Redesigning a minibinder against an ArsC family protein

The target was an ArsC family protein from Pseudomonadota, or possibly one domain of it. Its binding site spanned loops and helices rich in basic and small polar side chains.

Target sequence: MRFFGLKSCDTCRKAFKSLTASGHTPNVIDVRADGIGDNDLATIVATFGEAAINRASTTWRGLSDDEKAADPTTLLATHPTLMKRPVIDADGQWTIGWKADVQAKYLGD

Starting binder, a helical minibinder of 72 residues: SFLEEFEKFLKYALPKLSEEQKIEVLYNYDDAMDDLSDLEEKGEGFPEYEAEYKEIREMMDELYEKIVKLIQ

Backbone model:
């Protein structure tokens, strides 16, 4: 299980704690400190598309019109903190966020 | 509104924080705003709307308390 998040993100901290308490062993990838590899970025964009981008963020508000028009791959490669988080790769099954549906998938078993 | 008051507080508090503290505060604020934006798109007809709104408010209340402690 790979866990794409941020050390500074409270949602990510809570998610990681819940996953470990349930017996998972998530391997954390800090998207700002470690970066997102090109293959993983391609998979995230192919899986989630526009849904991967936090357009409510202060980072998004600071972008130029040209930057906002860029494709999701370019946006996330340039500004990885725009990615909604956490993104979890569970043996090739990918999820985004930490809402009730994602929690039920990993914690409800 | 709650968001207007929170943003006023954030503008007051940010200059008092270190760069590392600003990053932590802003990224958590951004996560709460994303959750709120997604919830607003679902609308009040969404069965879990009130429960999710309460969770978002709790996230923001926790962030407020963290900021208060940091600027003391």

The target's site included the basic residues R13, K14, R32, K84, R85 and K99, a stretch from L6 to T11, and another from N54 to T59. The binder met it mainly with helix 2, supported by helix 3. Every structure and every effect on binding described here came from computation, not from an experiment. Each step mutated the best design so far, called the current lead.

The first step combined E24S and M59H. Binder E24 lay against target S8 and formed a salt bridge with R13, close to the like charge of D10, while binder M59 grazed target T11. With both swapped in, the binder was predicted to bind much like the starting design. S24 kept only a faint contact with S8, and H59 hydrogen-bonded to D10. Losses and gains may have cancelled, or neither position mattered much. Neither mutation was kept.

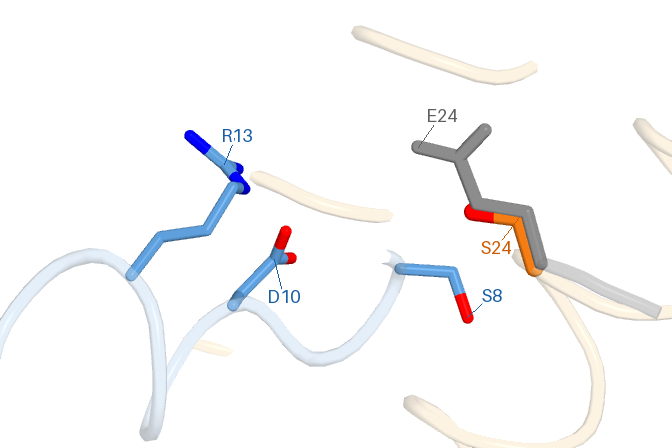
E24S beside target S8, D10 and R13, with the old side chain in gray, the new one in orange and target residues in blue. Dashes in these pictures mark polar contacts in a single prediction; the text goes by what most predictions agree on, which may be fewer bonds.

Next came D34G in helix 2, where the aspartate rested on target N54 and formed a salt bridge with K84. The D34G variant gained a great deal of predicted affinity and became the current lead. G34 only brushed target N54 and A56, while binder E52 now reached target K99. Glycine usually destabilizes a helix, and a salt bridge was gone too, so a plausible inference is that removing the side chain relieved crowding and let the helix settle better.

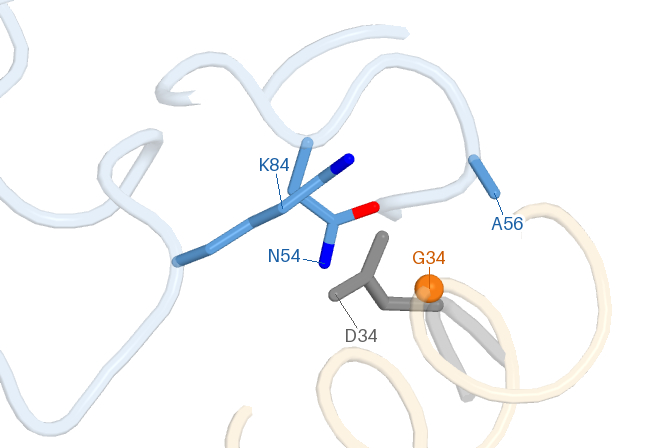
D34G with target N54, A56 and K84.

D30G was then paired with G34D. Binder D30 lay against target S57 and T58, hydrogen-bonding to the side chain and backbone of T58 and, through its own backbone, to N54. G34 made only its light contacts. Applied to the current lead, the pair strongly disfavored predicted binding and was dropped. No reliable bound arrangement emerged. The variant both removed a hydrogen-bonding side chain and undid the previous gain, so the blame could not be divided.

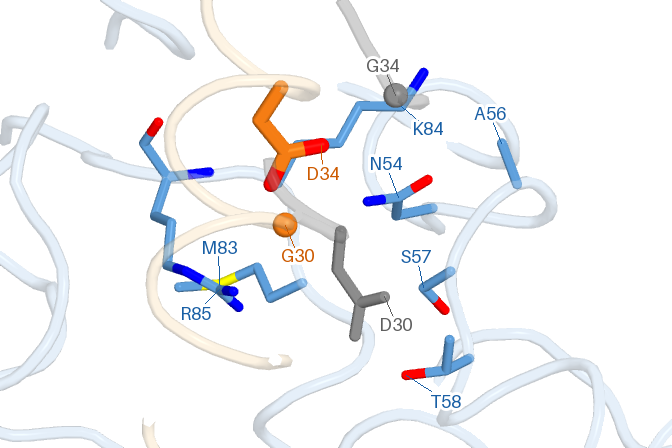
D30G and G34D laid onto the earlier design's pose, near target N54, A56, S57, T58 and K84.

D31S altered a helix 2 aspartate that leaned on target R85 in a salt bridge. In the prediction, it seemed to hurt binding, and D31 stayed. S31 still hydrogen-bonded to R85, but a neutral hydroxyl was probably a poor substitute for a carboxylate facing arginine.

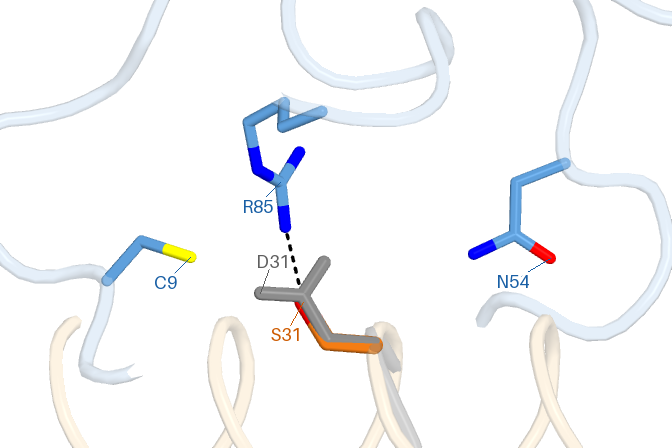
D31S with target C9, N54 and R85.

The following step joined N28R to E55Y. Binder N28 hydrogen-bonded to the backbone of target S8 and D10, whereas E55, in helix 3, hardly reached target K99. As a result of these mutations, much predicted affinity was lost, and both were discarded. The variant could not be placed on the target with confidence. A long arginine may have been unable to reproduce the short-range bonds of asparagine, although the tyrosine could also have contributed.

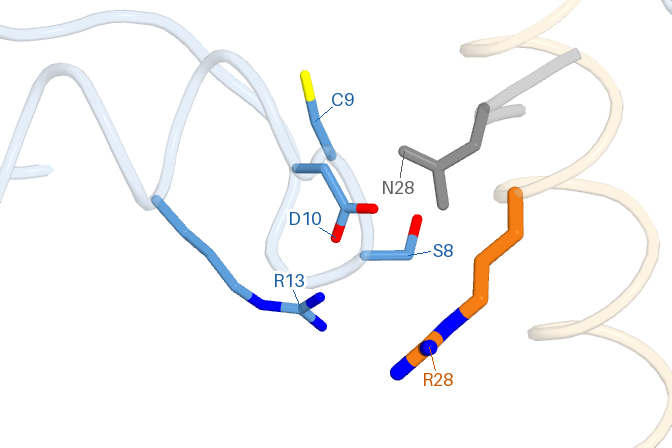
N28R with target S8, C9, D10 and R13.

D35S changed the helix 2 aspartate that formed a salt bridge with target K99. Following this mutation, modelled binding was essentially unaltered, and the current lead stood. S35 hydrogen-bonded to K99, while a hydrogen bond from binder Y27 to target R32 disappeared. A neutral polar partner apparently sufficed here, perhaps because binder E52 also lay against that lysine.

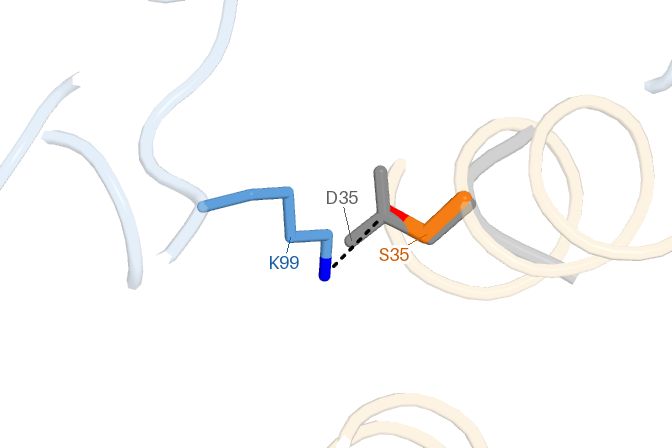
D35S with target K99.

D31L and E52H together replaced two acidic residues, the first paired with target R85 and the second resting on target K99. Swapping them in left a far weaker predicted binder, which was set aside. There was no trustworthy complex to inspect. Losing the charge opposite R85 would fit the result for D31S, but the effect of leucine was not separated from that of histidine.

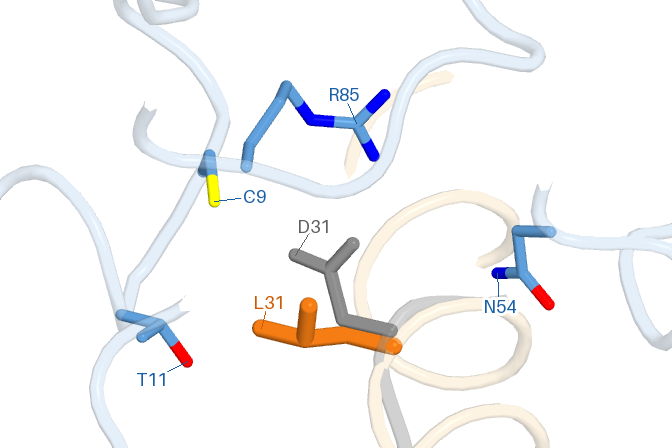
D31L with target C9, T11, N54 and R85.

G34L put a large nonpolar side chain where glycine had skimmed target N54 and A56. This variant lost much of its computed affinity, so glycine remained. L34 pressed against target N54 and K84, and binder E20 gained a salt bridge with target R32. However, binder Y27, D31 and M33 lost contacts with target R32, R85 and A56, respectively. Since both aspartate and leucine fared far worse than glycine, size was a likelier problem than charge.

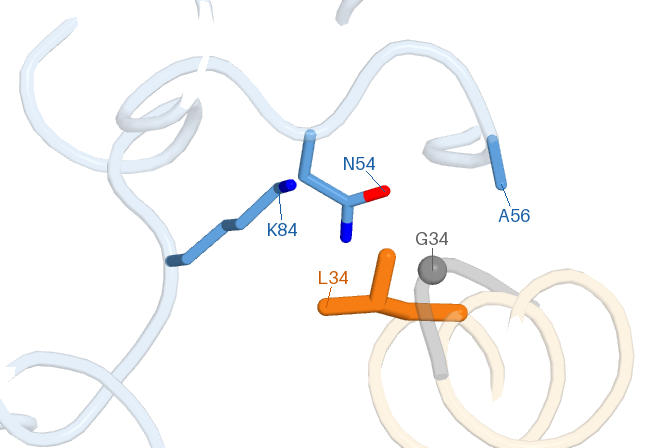
G34L with target N54, A56 and K84.

N28R was then tried with E52W, replacing the asparagine bonded to the backbone of target S8 and D10 and the glutamate next to target K99. Applied to the current lead, these mutations were predicted to disfavor binding heavily and were not kept. Again the model found no dependable placement. Two such results sharing N28R cast suspicion on the arginine, though it was never tested alone.

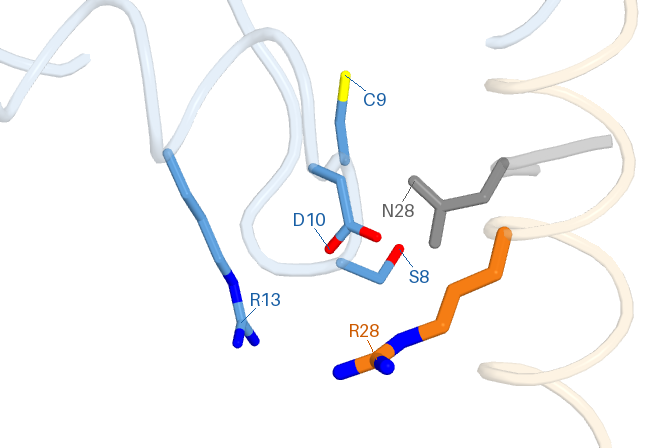
N28R beside target S8, C9, D10 and R13.

E19K and I23D came together in the early part of helix 2. Binder E19 had no lasting contact with the target, and I23 lay against target R32. The pair seemed to help predicted binding, and both mutations entered the current lead. D23 formed a salt bridge with R32, K19 still made no consistent contact, and binder E55 gained a salt bridge with target K99. Giving the arginine an acidic partner was the most obvious explanation, but a contribution from K19 could not be excluded.

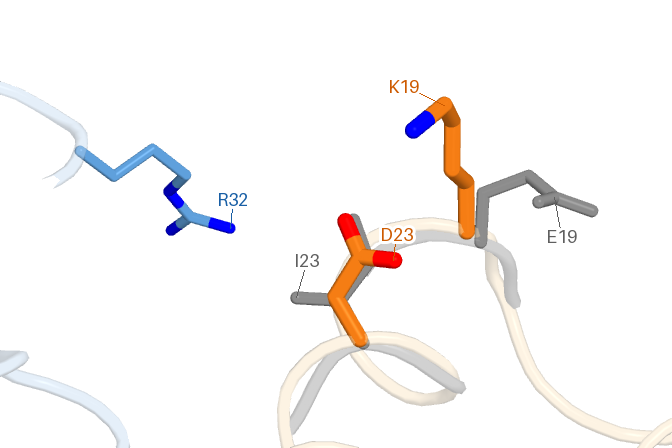
I23D and E19K, with target R32.

Another step combined L26K with G34D. Binder L26 only grazed target T58, as G34 did target N54 and A56. As a result of the pair, computed affinity fell sharply, and the current lead was retained. K26 stayed marginal, and D34 recovered its salt bridge with target K84. Binder Y27 exchanged contacts with target R32 and T81 for new ones with C9 and R85. This fitted the idea that a side chain at position 34 disturbed the seating of the helix, although the lysine may have shared responsibility.

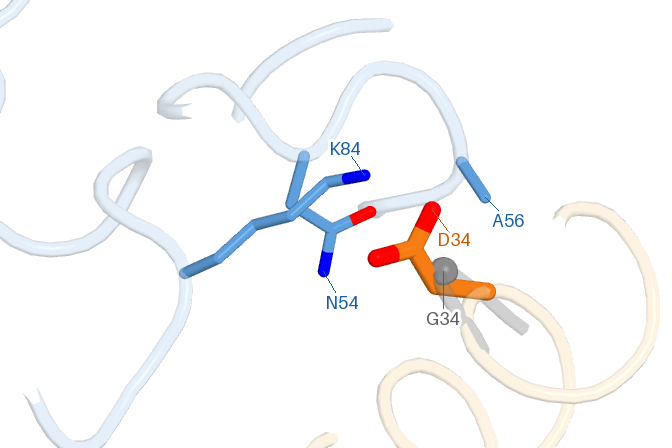
G34D with target N54, A56 and K84.

E62Y replaced a helix 3 glutamate that formed a salt bridge with target K14. Following the mutation, predicted binding was about the same, and it was not adopted. Y62 and binder M59 both settled against target D10, while the bridge from binder E55 to target K99 was lost. The new packing may have offset the missing charge pairs, or those pairs were worth little.

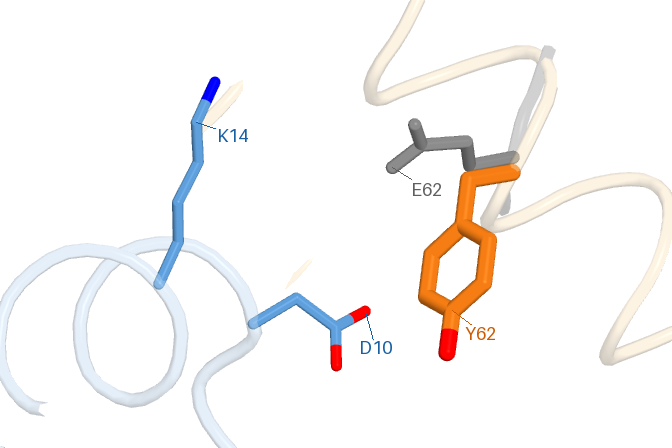
E62Y with target D10 and K14.

D30S shortened the binder residue that sat against target S57 and T58 and hydrogen-bonded to N54 and T58. With serine swapped in, the binder ended up weaker in the prediction, so aspartate stayed. S30 kept the hydrogen bonds but no longer packed against T58, and binder D23 and Y27 both lost their hold on target R32. Aspartate probably filled this spot better and helped position the rest of the helix.

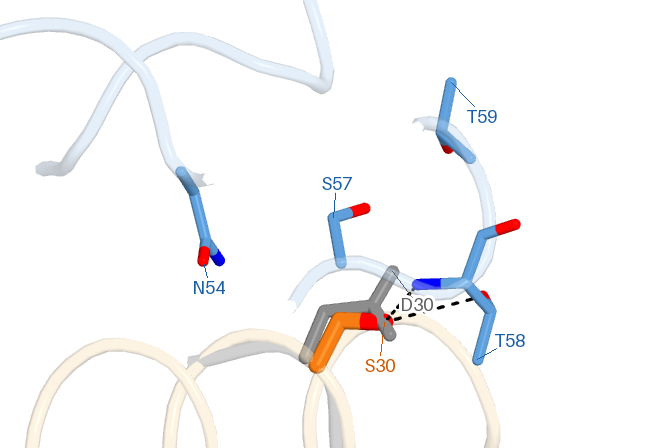
D30S with target N54, S57, T58 and T59.

M59A trimmed a helix 3 methionine that lightly touched target T11 and K99. The M59A variant roughly kept its predicted affinity and did not displace the current lead. A59 had no persistent target contact, and binder E55 again lost its bridge to K99, suggesting that neither the methionine nor that bridge contributed much.

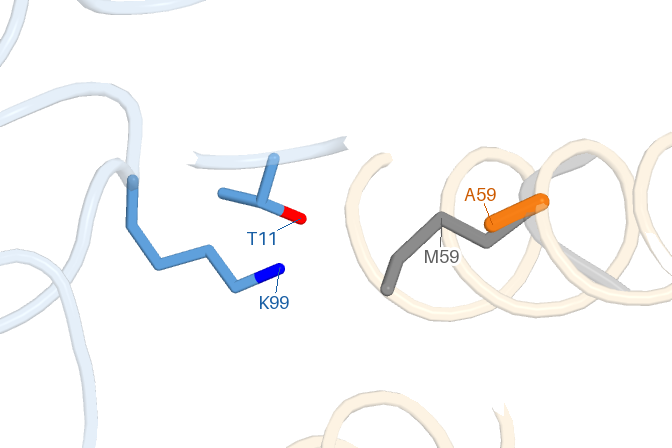
M59A with target T11 and K99.

Y27I changed a residue in the middle of helix 2. The tyrosine lay against target L6, R32 and T81, and hydrogen-bonded to R32 and, through its backbone, to R85. Applied to the current lead, Y27I favored modelled binding and was carried forward. I27 nestled among target L6, C9 and T81 without either hydrogen bond, and binder D31, M33 and E55 gave up some contact as well. A compact, branched hydrophobic side chain may have suited this patch better than a large ring, though the contacts alone did not explain the gain.

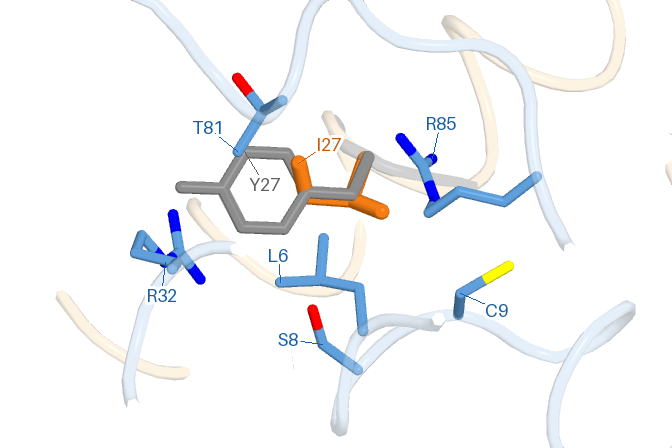
Y27I with target L6, C9, R32, T81 and R85.

D30L placed leucine, similar to aspartate in shape but nonpolar, at the position that engaged target N54, S57 and T58. Following D30L, predicted binding was greatly reduced, and the mutation was rejected. L30 kept the backbone bond to N54 and touched target S57 and W60, but the bonds to T58 vanished. The binder shifted, taking its Y29 away from target T58 and its D35 and E52 out of their packing with K99. Leucine's inability to make side-chain hydrogen bonds would explain why it cost more than serine.

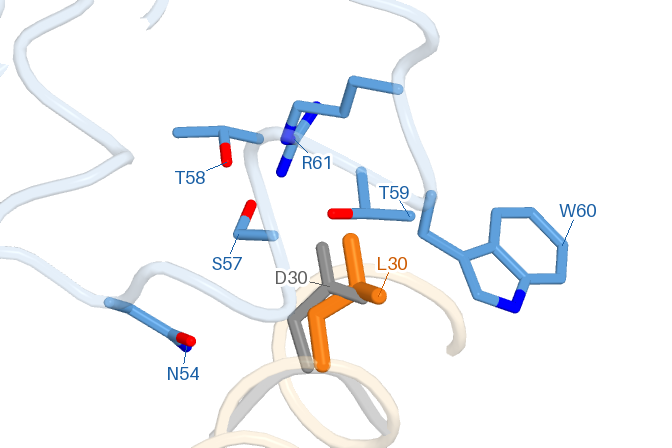
D30L with target N54, S57, T58 and W60.

I27H was combined with D38Q. Binder I27 sat among target L6, C9 and T81, and D38 formed a salt bridge with target K84. Together the mutations seemed to hurt computed binding, and neither was kept. H27 touched L6 and hydrogen-bonded to target S8 and, through its backbone, R85, but left C9 and T81. Q38 lay against K84 and bonded to the backbone of target A51, while binder D35 took over the salt bridge. Poorer hydrophobic packing, the lost charge or both could have been responsible.

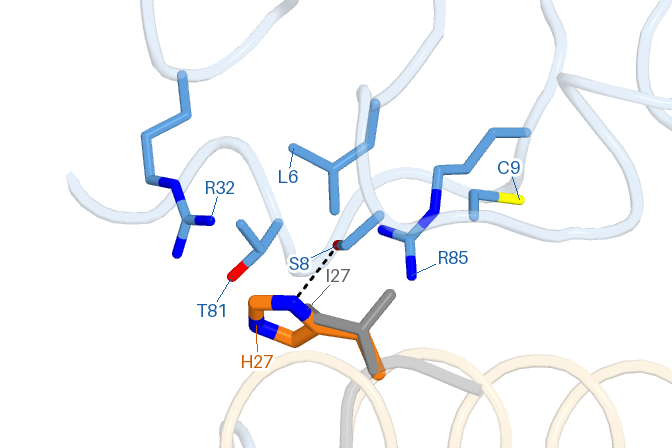
I27H with target L6, S8, C9, T81 and R85.

The best design overall carried E19K, I23D, Y27I and D34G. It was predicted to bind far better than the starting design, with a confidently modelled interface.

Final sequence: SFLEEFEKFLKYALPKLSKEQKDEVLINYDDAMGDLSDLEEKGEGFPEYEAEYKEIREMMDELYEKIVKLIQ

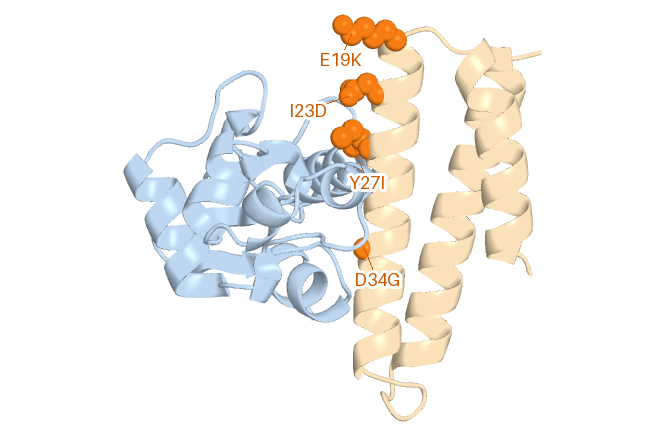
The final complex, with the target in pale blue, the binder in pale orange and the side chains that differ from the start as orange spheres.

Taken together, the predictions favored an acidic helix 2 fitted closely to this basic site. On the binder, they favored aspartate at position 30 against target S57 and T58, aspartate at 31 opposite R85, a compact hydrophobic residue at 27 among L6, C9 and T81, and glycine at 34 beside N54 and A56. With less certainty, because the evidence came from paired mutations, they supported aspartate at 23 for target R32, asparagine at 28 for the backbone of S8 and D10, and aspartate at 38 for K84. Binder positions 24, 35, 59 and 62 tolerated the replacements tried.

The predictions argued against adding bulk at binder position 34, removing the carboxylate at 30 or 31 and, probably, placing arginine at 28. Salt bridges were not equally valuable: the largest predicted gain came from giving one up at a spot where the target appeared to leave little room for a side chain.